Mutational analysis of a nanobody designed against ThiS

ThiS is a small bacterial sulfur carrier protein of thiamine biosynthesis. The site considered here comprised beta strands, their neighbouring loops and the C-terminal region.

Target sequence: MNITINQQATELSDGATVADALAQLAPRPPFAVAINTVFVPKARYAEQALNDGDRLEVISPVTGG

Starting nanobody (VHH) sequence: DVQLVESGGGLVQPGGSLRLSCAASGFTSSDAAFSWFRQAPGKEREFIGAIHWRSGREYYADSEKGRFTISRDNSKNTLYLQMNSLRPEDTAVYYCAAASDIFALFYGEADYWGQGTLVTVSS

A model of the two together, with the target as the first chain:
């Protein structure tokens, strides 16, 4: 399936979850996740499935600029 | 000093609509983020949604998808929460919150909190 992560096209296996996308991206903590503008709590990463065409945002605070 | 003042709460019938306002003052940064939270009796404070002030990007809690809309008026430094299709479960005290970083708001941590405005949805 094809999704976007922070507006970059990304291909994942069918049935991938938010946790799978994060494992591939390996963002530096701390961060937050939203799918199609909807916040996804960390507790739901492993169970939150992704669908073709989803817009995933990985939101990281910038400290120190 | 930074102040957040909520208004617009009240009694509304199920299926009704209500718009809350949060007047913000004393902020000096355009990178601030603002959020709405609510706390029903006996429950923990619940994230509703947030907006990054500068970019205008909006984020919502899953349970609020499609019923609640956050908006802003830059000229008045005012944040709004439009609530539609209200249900008795929406009865809570609604809080406006602000932080220098939108990330903190997603985790329910804010630099500043309003005193809250009560919304009651009667069955």
């Amino acid at each position: 399936m094809n999704i976007t992560i922070n507006q970059q096209a990304t291909e994942l296996s069918d049935g991938a979850t938010v946790a799978d996308a994060l494992a591939q991206l390996a963002p530096r903590p701390p961060f937050a996740v939203a799918i199609n503008t909807v916040f996804v709590p960390k507790a739901r990463y492993a169970e939150q499935a992704l669908n073709d065409g989803d817009r995933l945002e990985v939101i990281s605070p910038v400290t120190g600029g | 000093d930074v102040q957040l003042v909520e208004s617009g709460g009240g009694l509304v019938q199920p299926g009704g609509s209500l718009r809350l306002s949060c007047a913000a003052s004393g902020f000096t940064s355009s990178d601030a983020a603002f959020s709405w939270f609510r706390q029903a009796p006996g429950k923990e404070r619940e994230f509703i949604g947030a907006i990054h002030w500068r970019s205008g990007r909006e984020y919502y809690a899953d349970s609020e998808k499609g019923r609640f809309t956050i908006s802003r008026d830059n000229s008045k430094n005012t944040l709004y929460l439009q609530m539609n299709s209200l249900r008795p479960e929406d009865t809570a005290v609604y809080y406006c919150a602000a932080a220098s970083d939108i990330f903190a708001l997603f985790y329910g941590e804010a630099d500043y909190w309003g005193q809250g405005t009560l919304v009651t949805v009667s069955s």

All structures and effects on binding described here were predicted by computation, not measured. Numbering is sequential along each chain and follows no antibody scheme. Each candidate was made from the best design so far, the incumbent, and compared with it.

In the starting model, the binder's CDR2 met target Glu57 and its surroundings, while CDR3 lay over the region around target Ala32 and Pro61. Binder framework residue Tyr60 formed main-chain hydrogen bonds with target Thr37 and Phe39.

The first candidate, H52F with D101S, scored above the starting design. In CDR2, His52 had lacked a stable partner, whereas Phe52 rested against target Ile59, a plausible hydrophobic match. In CDR3, Ser101 gave up the contact that Asp101 had made with target Pro61. Binder Phe103 also reached target Ile59 and Ser60, and binder Tyr107 gained a hydrogen bond to the target Lys42 backbone. Both mutations were carried forward, their separate contributions unresolved.

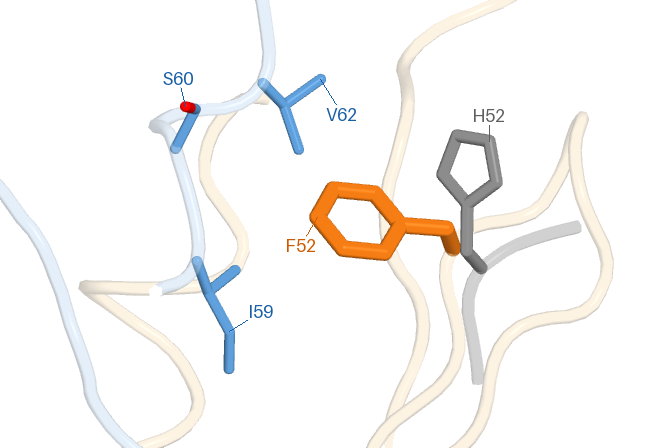
H52F near target Ile59, Ser60 and Val62, with the old side chain in gray, the new one in orange and target residues in blue. Throughout, dashed lines are the polar contacts of just the one model drawn; the text goes by what most predictions agree on, which may be fewer bonds.

F106W scored about level with the incumbent. Phe106 in CDR3 had contacted target Ala32, Phe39 and Ile59; the larger tryptophan kept Phe39 and exchanged the others for Pro41. The binder shifted, with gains and losses elsewhere that may have cancelled out. Phe106 was retained.

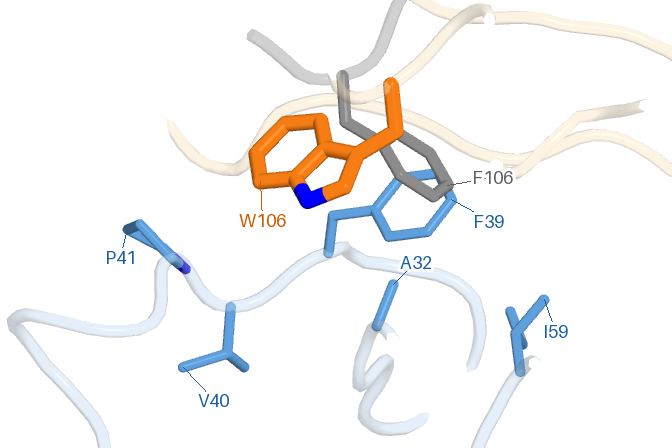
F106W among target Ala32, Phe39, Pro41 and Ile59.

A32K with F52H underperformed in silico. Binder position 32, in CDR1, made no lasting contact as either alanine or lysine. The restored His52 left target Ile59 and only grazed Gly64 as the binder shifted. This suggested that phenylalanine suited position 52 better, although a cost from the lysine could not be excluded.

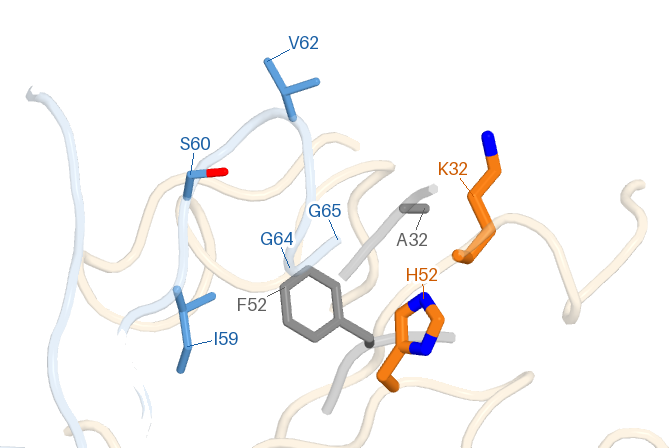
F52H and A32K, shown with target Ile59, Ser60, Val62, Gly64 and Gly65.

The combination of Y59H and I102L scored far below the incumbent. Tyr59 in CDR2 had lain against target Ala34, Thr37, Glu57 and Ile59 and hydrogen-bonded to Glu57, while Ile102 in CDR3 had no persistent contact. The candidate could not be placed reliably on ThiS, so loss of the tyrosine's interactions was a likely but unproven cause.

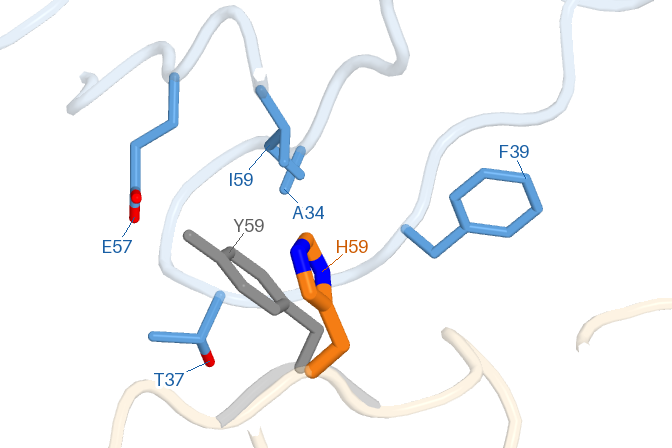
Y59H superimposed on the earlier design's pose, with target Ala34, Thr37, Phe39, Glu57 and Ile59.

E58A outperformed the incumbent in silico and was kept. Both glutamate and alanine at this CDR2 position merely brushed target Thr37, so the residue's own contacts did not explain the gain. Binder Phe52 newly reached target Gly65, perhaps reflecting a small adjustment of the loop.

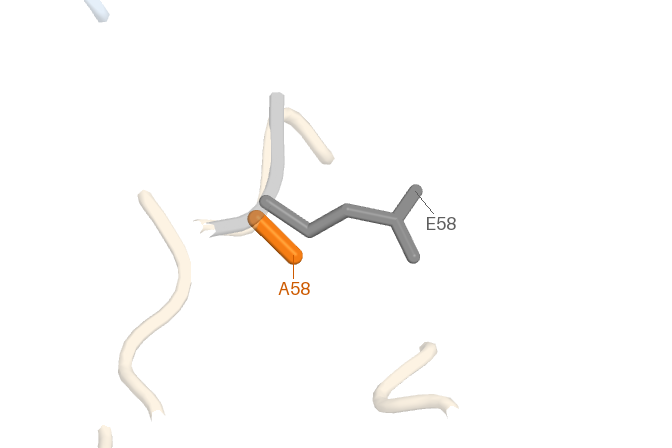
E58A, with no target residue near enough to be drawn.

A58G together with Y107R scored below the new incumbent. Gly58 remained at the fringe of target Thr37. In CDR3, Arg107 kept neither the tyrosine's packing against target Phe39 nor its hydrogen bond to the Lys42 backbone. A charged side chain may have suited this aromatic surface poorly, or glycine may have loosened CDR2, where Phe52 lost target Gly65.

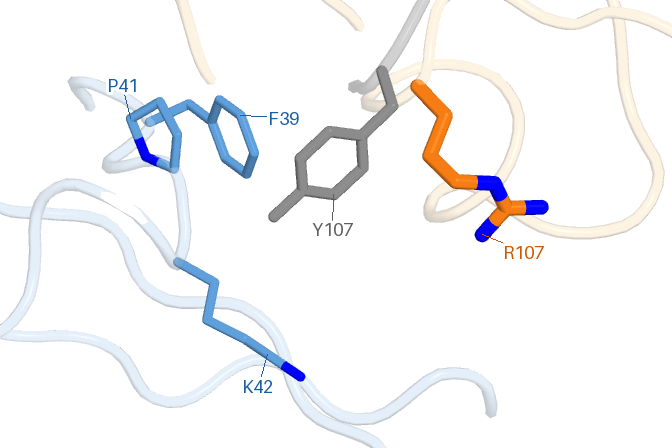
Y107R beside target Phe39, Pro41 and Lys42.

A104Y scored above the incumbent and replaced it. Ala104 in CDR3 had made no regular contact, but Tyr104 reached target Pro61, and aromatic rings often pack well against proline. Binder Ser55 and Ser101 also gained hydrogen bonds to the backbones of target Gly65 and Pro61, respectively. These additions apparently outweighed reduced packing on target Ile59 and loss of the bond to Lys42.

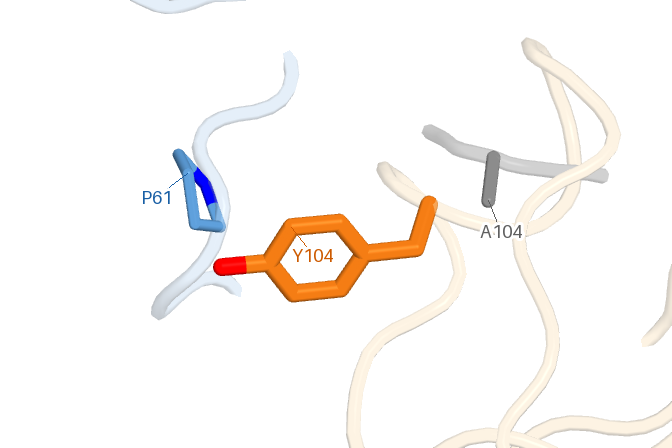
A104Y next to target Pro61.

R57K with Y59L underperformed by a wide margin in silico. Binder Lys57 preserved the arginine's salt bridge to target Glu57. Binder Leu59 contacted target Ala34, Thr37 and Phe39, but lacked the tyrosine's packing on Glu57 and Ile59 and had no hydroxyl for hydrogen bonding. The contacts pointed to Y59L as the larger cost, though the mutations were not separated.

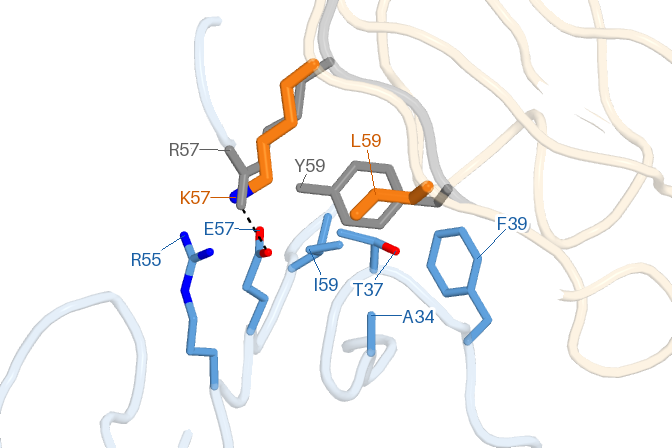
Y59L and R57K with target Ala34, Thr37, Phe39, Arg55, Glu57 and Ile59.

A candidate carrying F52Y and F103L scored below the incumbent. Tyr52 met target Gly64 and Gly65 as phenylalanine had, while Leu103 kept target Pro30, Phe31, Ala32 and Pro61 but lost Ser60. Binder Ser55 also lost its hydrogen bond, and Tyr104 its proline contact. Either the added hydroxyl or the smaller leucine might have unsettled these neighbours.

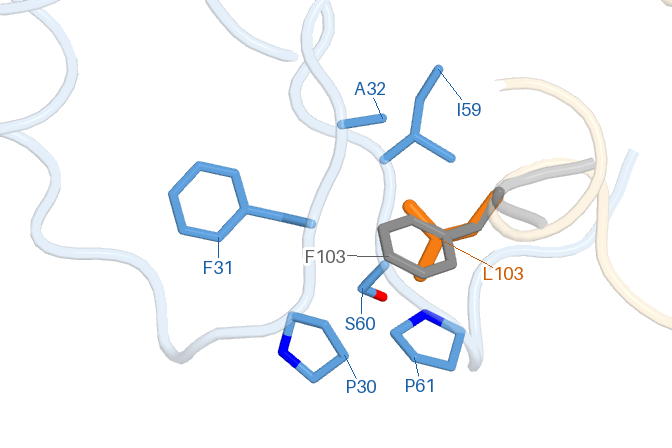
F103L among target Pro30, Phe31, Ala32, Ile59, Ser60 and Pro61.

Y59N paired with Y104V scored far below the incumbent. The mutations removed one ring from the patch around target Glu57 and another from target Pro61. No dependable model of the complex emerged, so the idea that the shorter side chains failed to span these surfaces remained an inference.

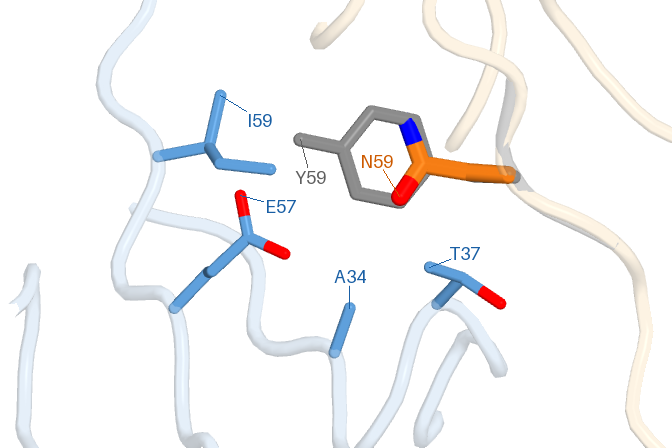
Y59N overlaid on the earlier design's pose, with target Ala34, Thr37, Glu57 and Ile59.

With S101P and Y107F, the design greatly underperformed in silico. Ser101 had packed against target Pro61 and bonded to its backbone; proline, which cannot donate a hydrogen bond, made only glancing contact. Phe107 did not sustain the tyrosine's contact with target Phe39, and binder Tyr104 came away from target Pro61. Either mutation could have disturbed CDR3.

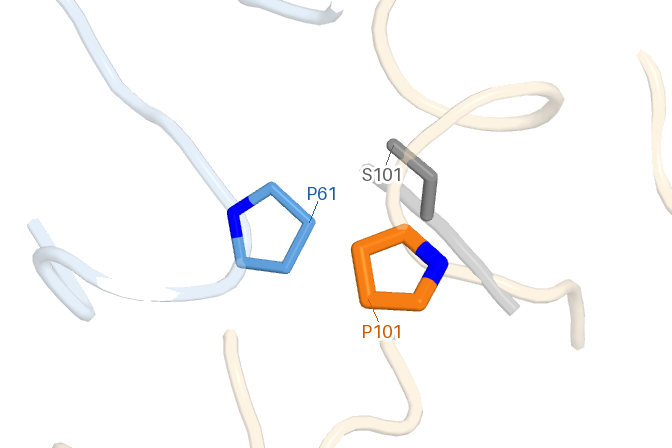
S101P near target Pro61, with the old binder superimposed on the new pose.

F103L with F106L scored far below the incumbent. Leu103 again lost target Ser60, and Leu106 held target Phe39 but not Ala32 or Ile59. Binder Ser101 and Tyr104 both disengaged from target Pro61. Shrinking both side chains at once may have left CDR3 too little bulk to sit firmly.

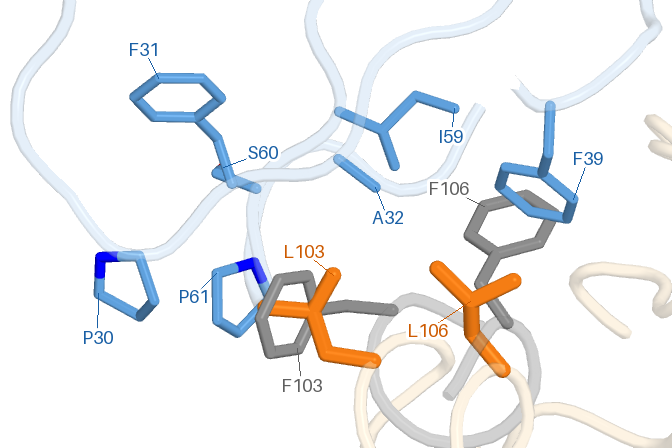
F103L and F106L with target Pro30, Phe31, Ala32, Phe39, Ile59, Ser60 and Pro61.

R57G alone underperformed heavily in silico. Glycine abolished the salt bridge from CDR2 to target Glu57, binder Tyr59 and Phe106 lost target Ile59, and the binder's Ser55 hydrogen bond disappeared. The charge pair probably helped position the wider interface, although glycine's flexibility may have added to the cost.

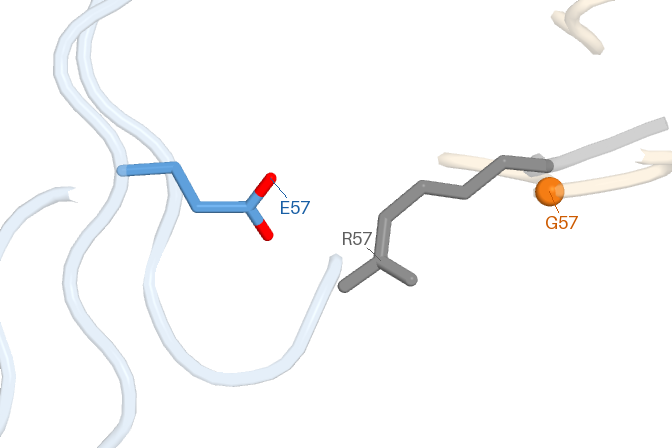
R57G opposite target Glu57.

S101R combined with Y104N scored far below the incumbent. Both original residues had engaged target Pro61, and neither replacement found a stable partner. The bond from binder Ser55 to target Gly65 was also lost. The result was consistent with a preference for a small polar residue and an aromatic ring beside the proline.

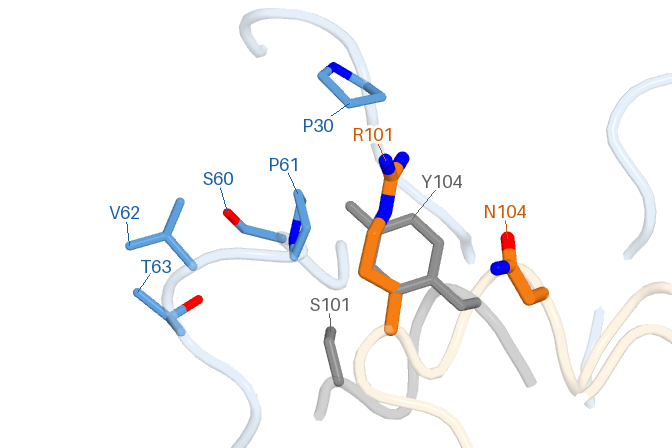
S101R and Y104N near target Pro30, Ser60, Pro61, Val62 and Thr63.

F106L with Y107M outperformed the incumbent in silico, and both mutations were carried forward. Leu106 now preserved the phenylalanine's contacts with target Ala32, Phe39 and Ile59, and Met107 replaced the tyrosine against Phe39. Binder Phe103 regained target Ile59, while framework Phe47 lost target Phe39. Aliphatic side chains thus appeared adequate here. The contrast with the earlier Leu106 candidate could have reflected the retained Phe103, the new methionine or both.

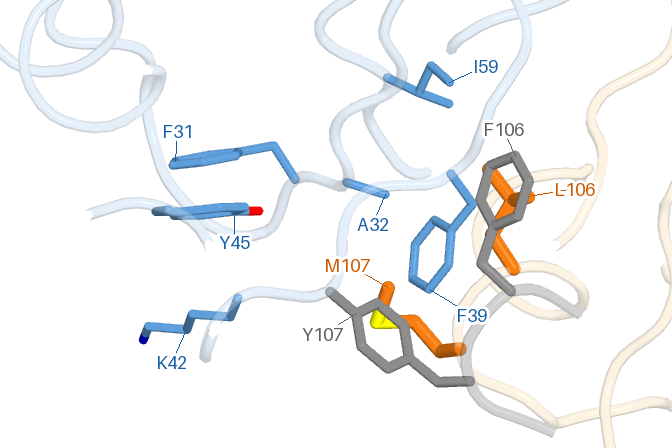
F106L and Y107M with target Phe31, Ala32, Phe39, Lys42, Tyr45 and Ile59.

S101I scored far below this incumbent. Isoleucine still touched target Pro61 but lost the serine's hydrogen bond to its backbone; the binder's Tyr104 packing and Ser55 bond went too. This single mutation suggested that the serine's hydroxyl, small size or both mattered more than added hydrophobic surface.

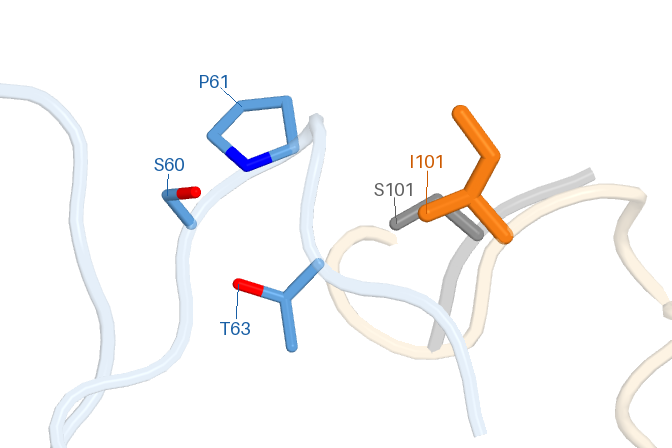
S101I beside target Ser60, Pro61 and Thr63.

F52L underperformed in silico. Phe52 had by then spread across target Thr63, Gly64 and Gly65, whereas leucine reached only Gly65, and binder Ser55 lost its bond to that residue. A flat ring probably covered the exposed backbone of this glycine-rich tail better than a branched side chain.

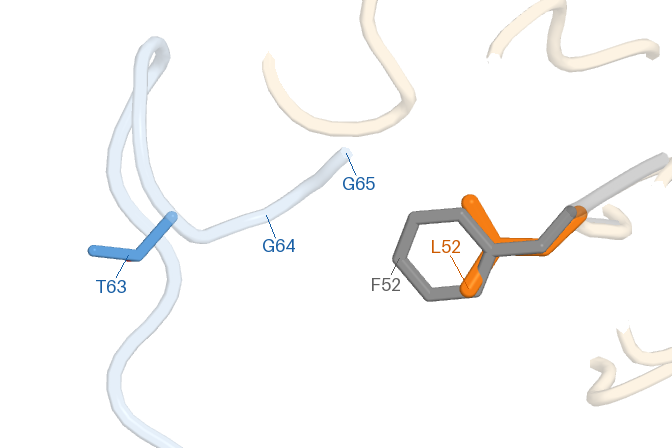
F52L along target Thr63, Gly64 and Gly65.

F103D with L106F scored far below the incumbent, and its position on ThiS was too uncertain for contacts to be assigned. Phenylalanine at binder position 106 had been accommodated in earlier incumbents. The likelier cause was therefore Asp103, which substituted a short, charged group for the ring covering a largely nonpolar patch between target Pro30 and Pro61.

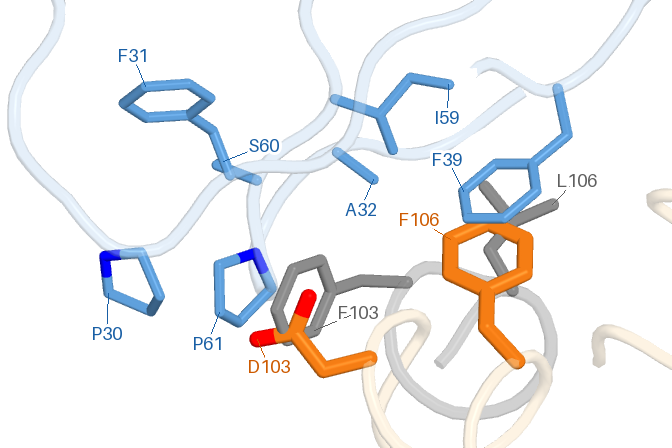
F103D and L106F placed on the earlier design's pose, with target Pro30, Phe31, Ala32, Phe39, Ile59 and Pro61.

The F52N candidate scored below the incumbent. Asparagine only skimmed target Gly64 and Gly65 and lost the ring's contact with Thr63. A new contact between binder Ile102 and target Gly64 apparently did not compensate for the reduced coverage.

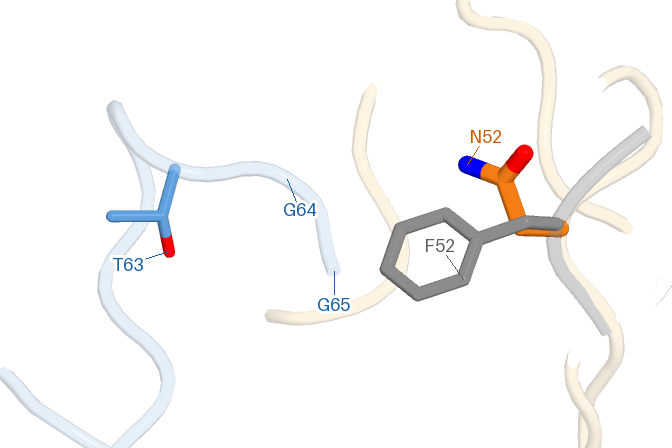
F52N alongside target Thr63, Gly64 and Gly65.

The best design overall was the candidate that introduced F106L and Y107M on top of H52F, E58A, D101S and A104Y. It scored far above the starting design, and its interface was predicted with confidence.

Final sequence: DVQLVESGGGLVQPGGSLRLSCAASGFTSSDAAFSWFRQAPGKEREFIGAIFWRSGRAYYADSEKGRFTISRDNSKNTLYLQMNSLRPEDTAVYYCAAASSIFYLLMGEADYWGQGTLVTVSS

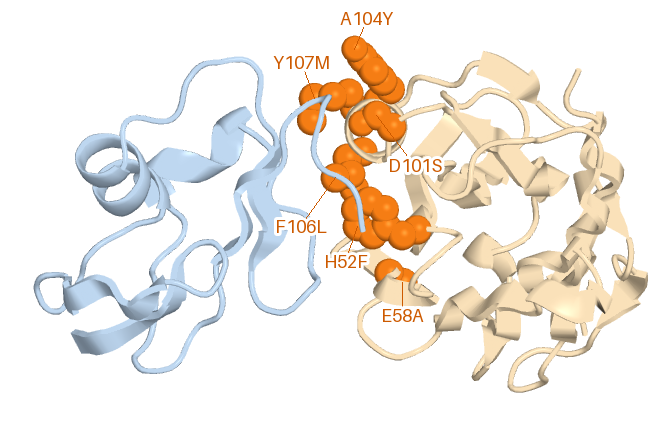
The whole final complex, with ThiS in pale blue, the binder in pale orange and side chains that differ from the start as orange spheres.

Taken together, the predictions favored a CDR2 with a positive charge at position 57 facing target Glu57, and a tyrosine at 59 supplying both packing and a hydrogen bond. Phenylalanine was preferred at 52, lying along the target's C-terminal tail while Ser55 bonded to its backbone. Alanine was preferred to glutamate at 58 for unclear reasons. In the framework, Tyr60 paired with the target backbone and Asp62 formed a salt bridge with target Arg44, but neither was varied.

In CDR3, the predictions favored a small hydrogen-bond donor at 101 and an aromatic ring at 104, both against target Pro61, with phenylalanine at 103 spanning the adjacent nonpolar patch. With that ring in place, leucine and methionine together suited positions 106 and 107 near target Phe39. The changes to avoid for predicted binding were glycine at 57, smaller side chains at 52 and bulk at 101. Evidence from paired mutations also argued against proline at 101, charge at 103 or 107, and removal of the rings at 59, 103 or 104.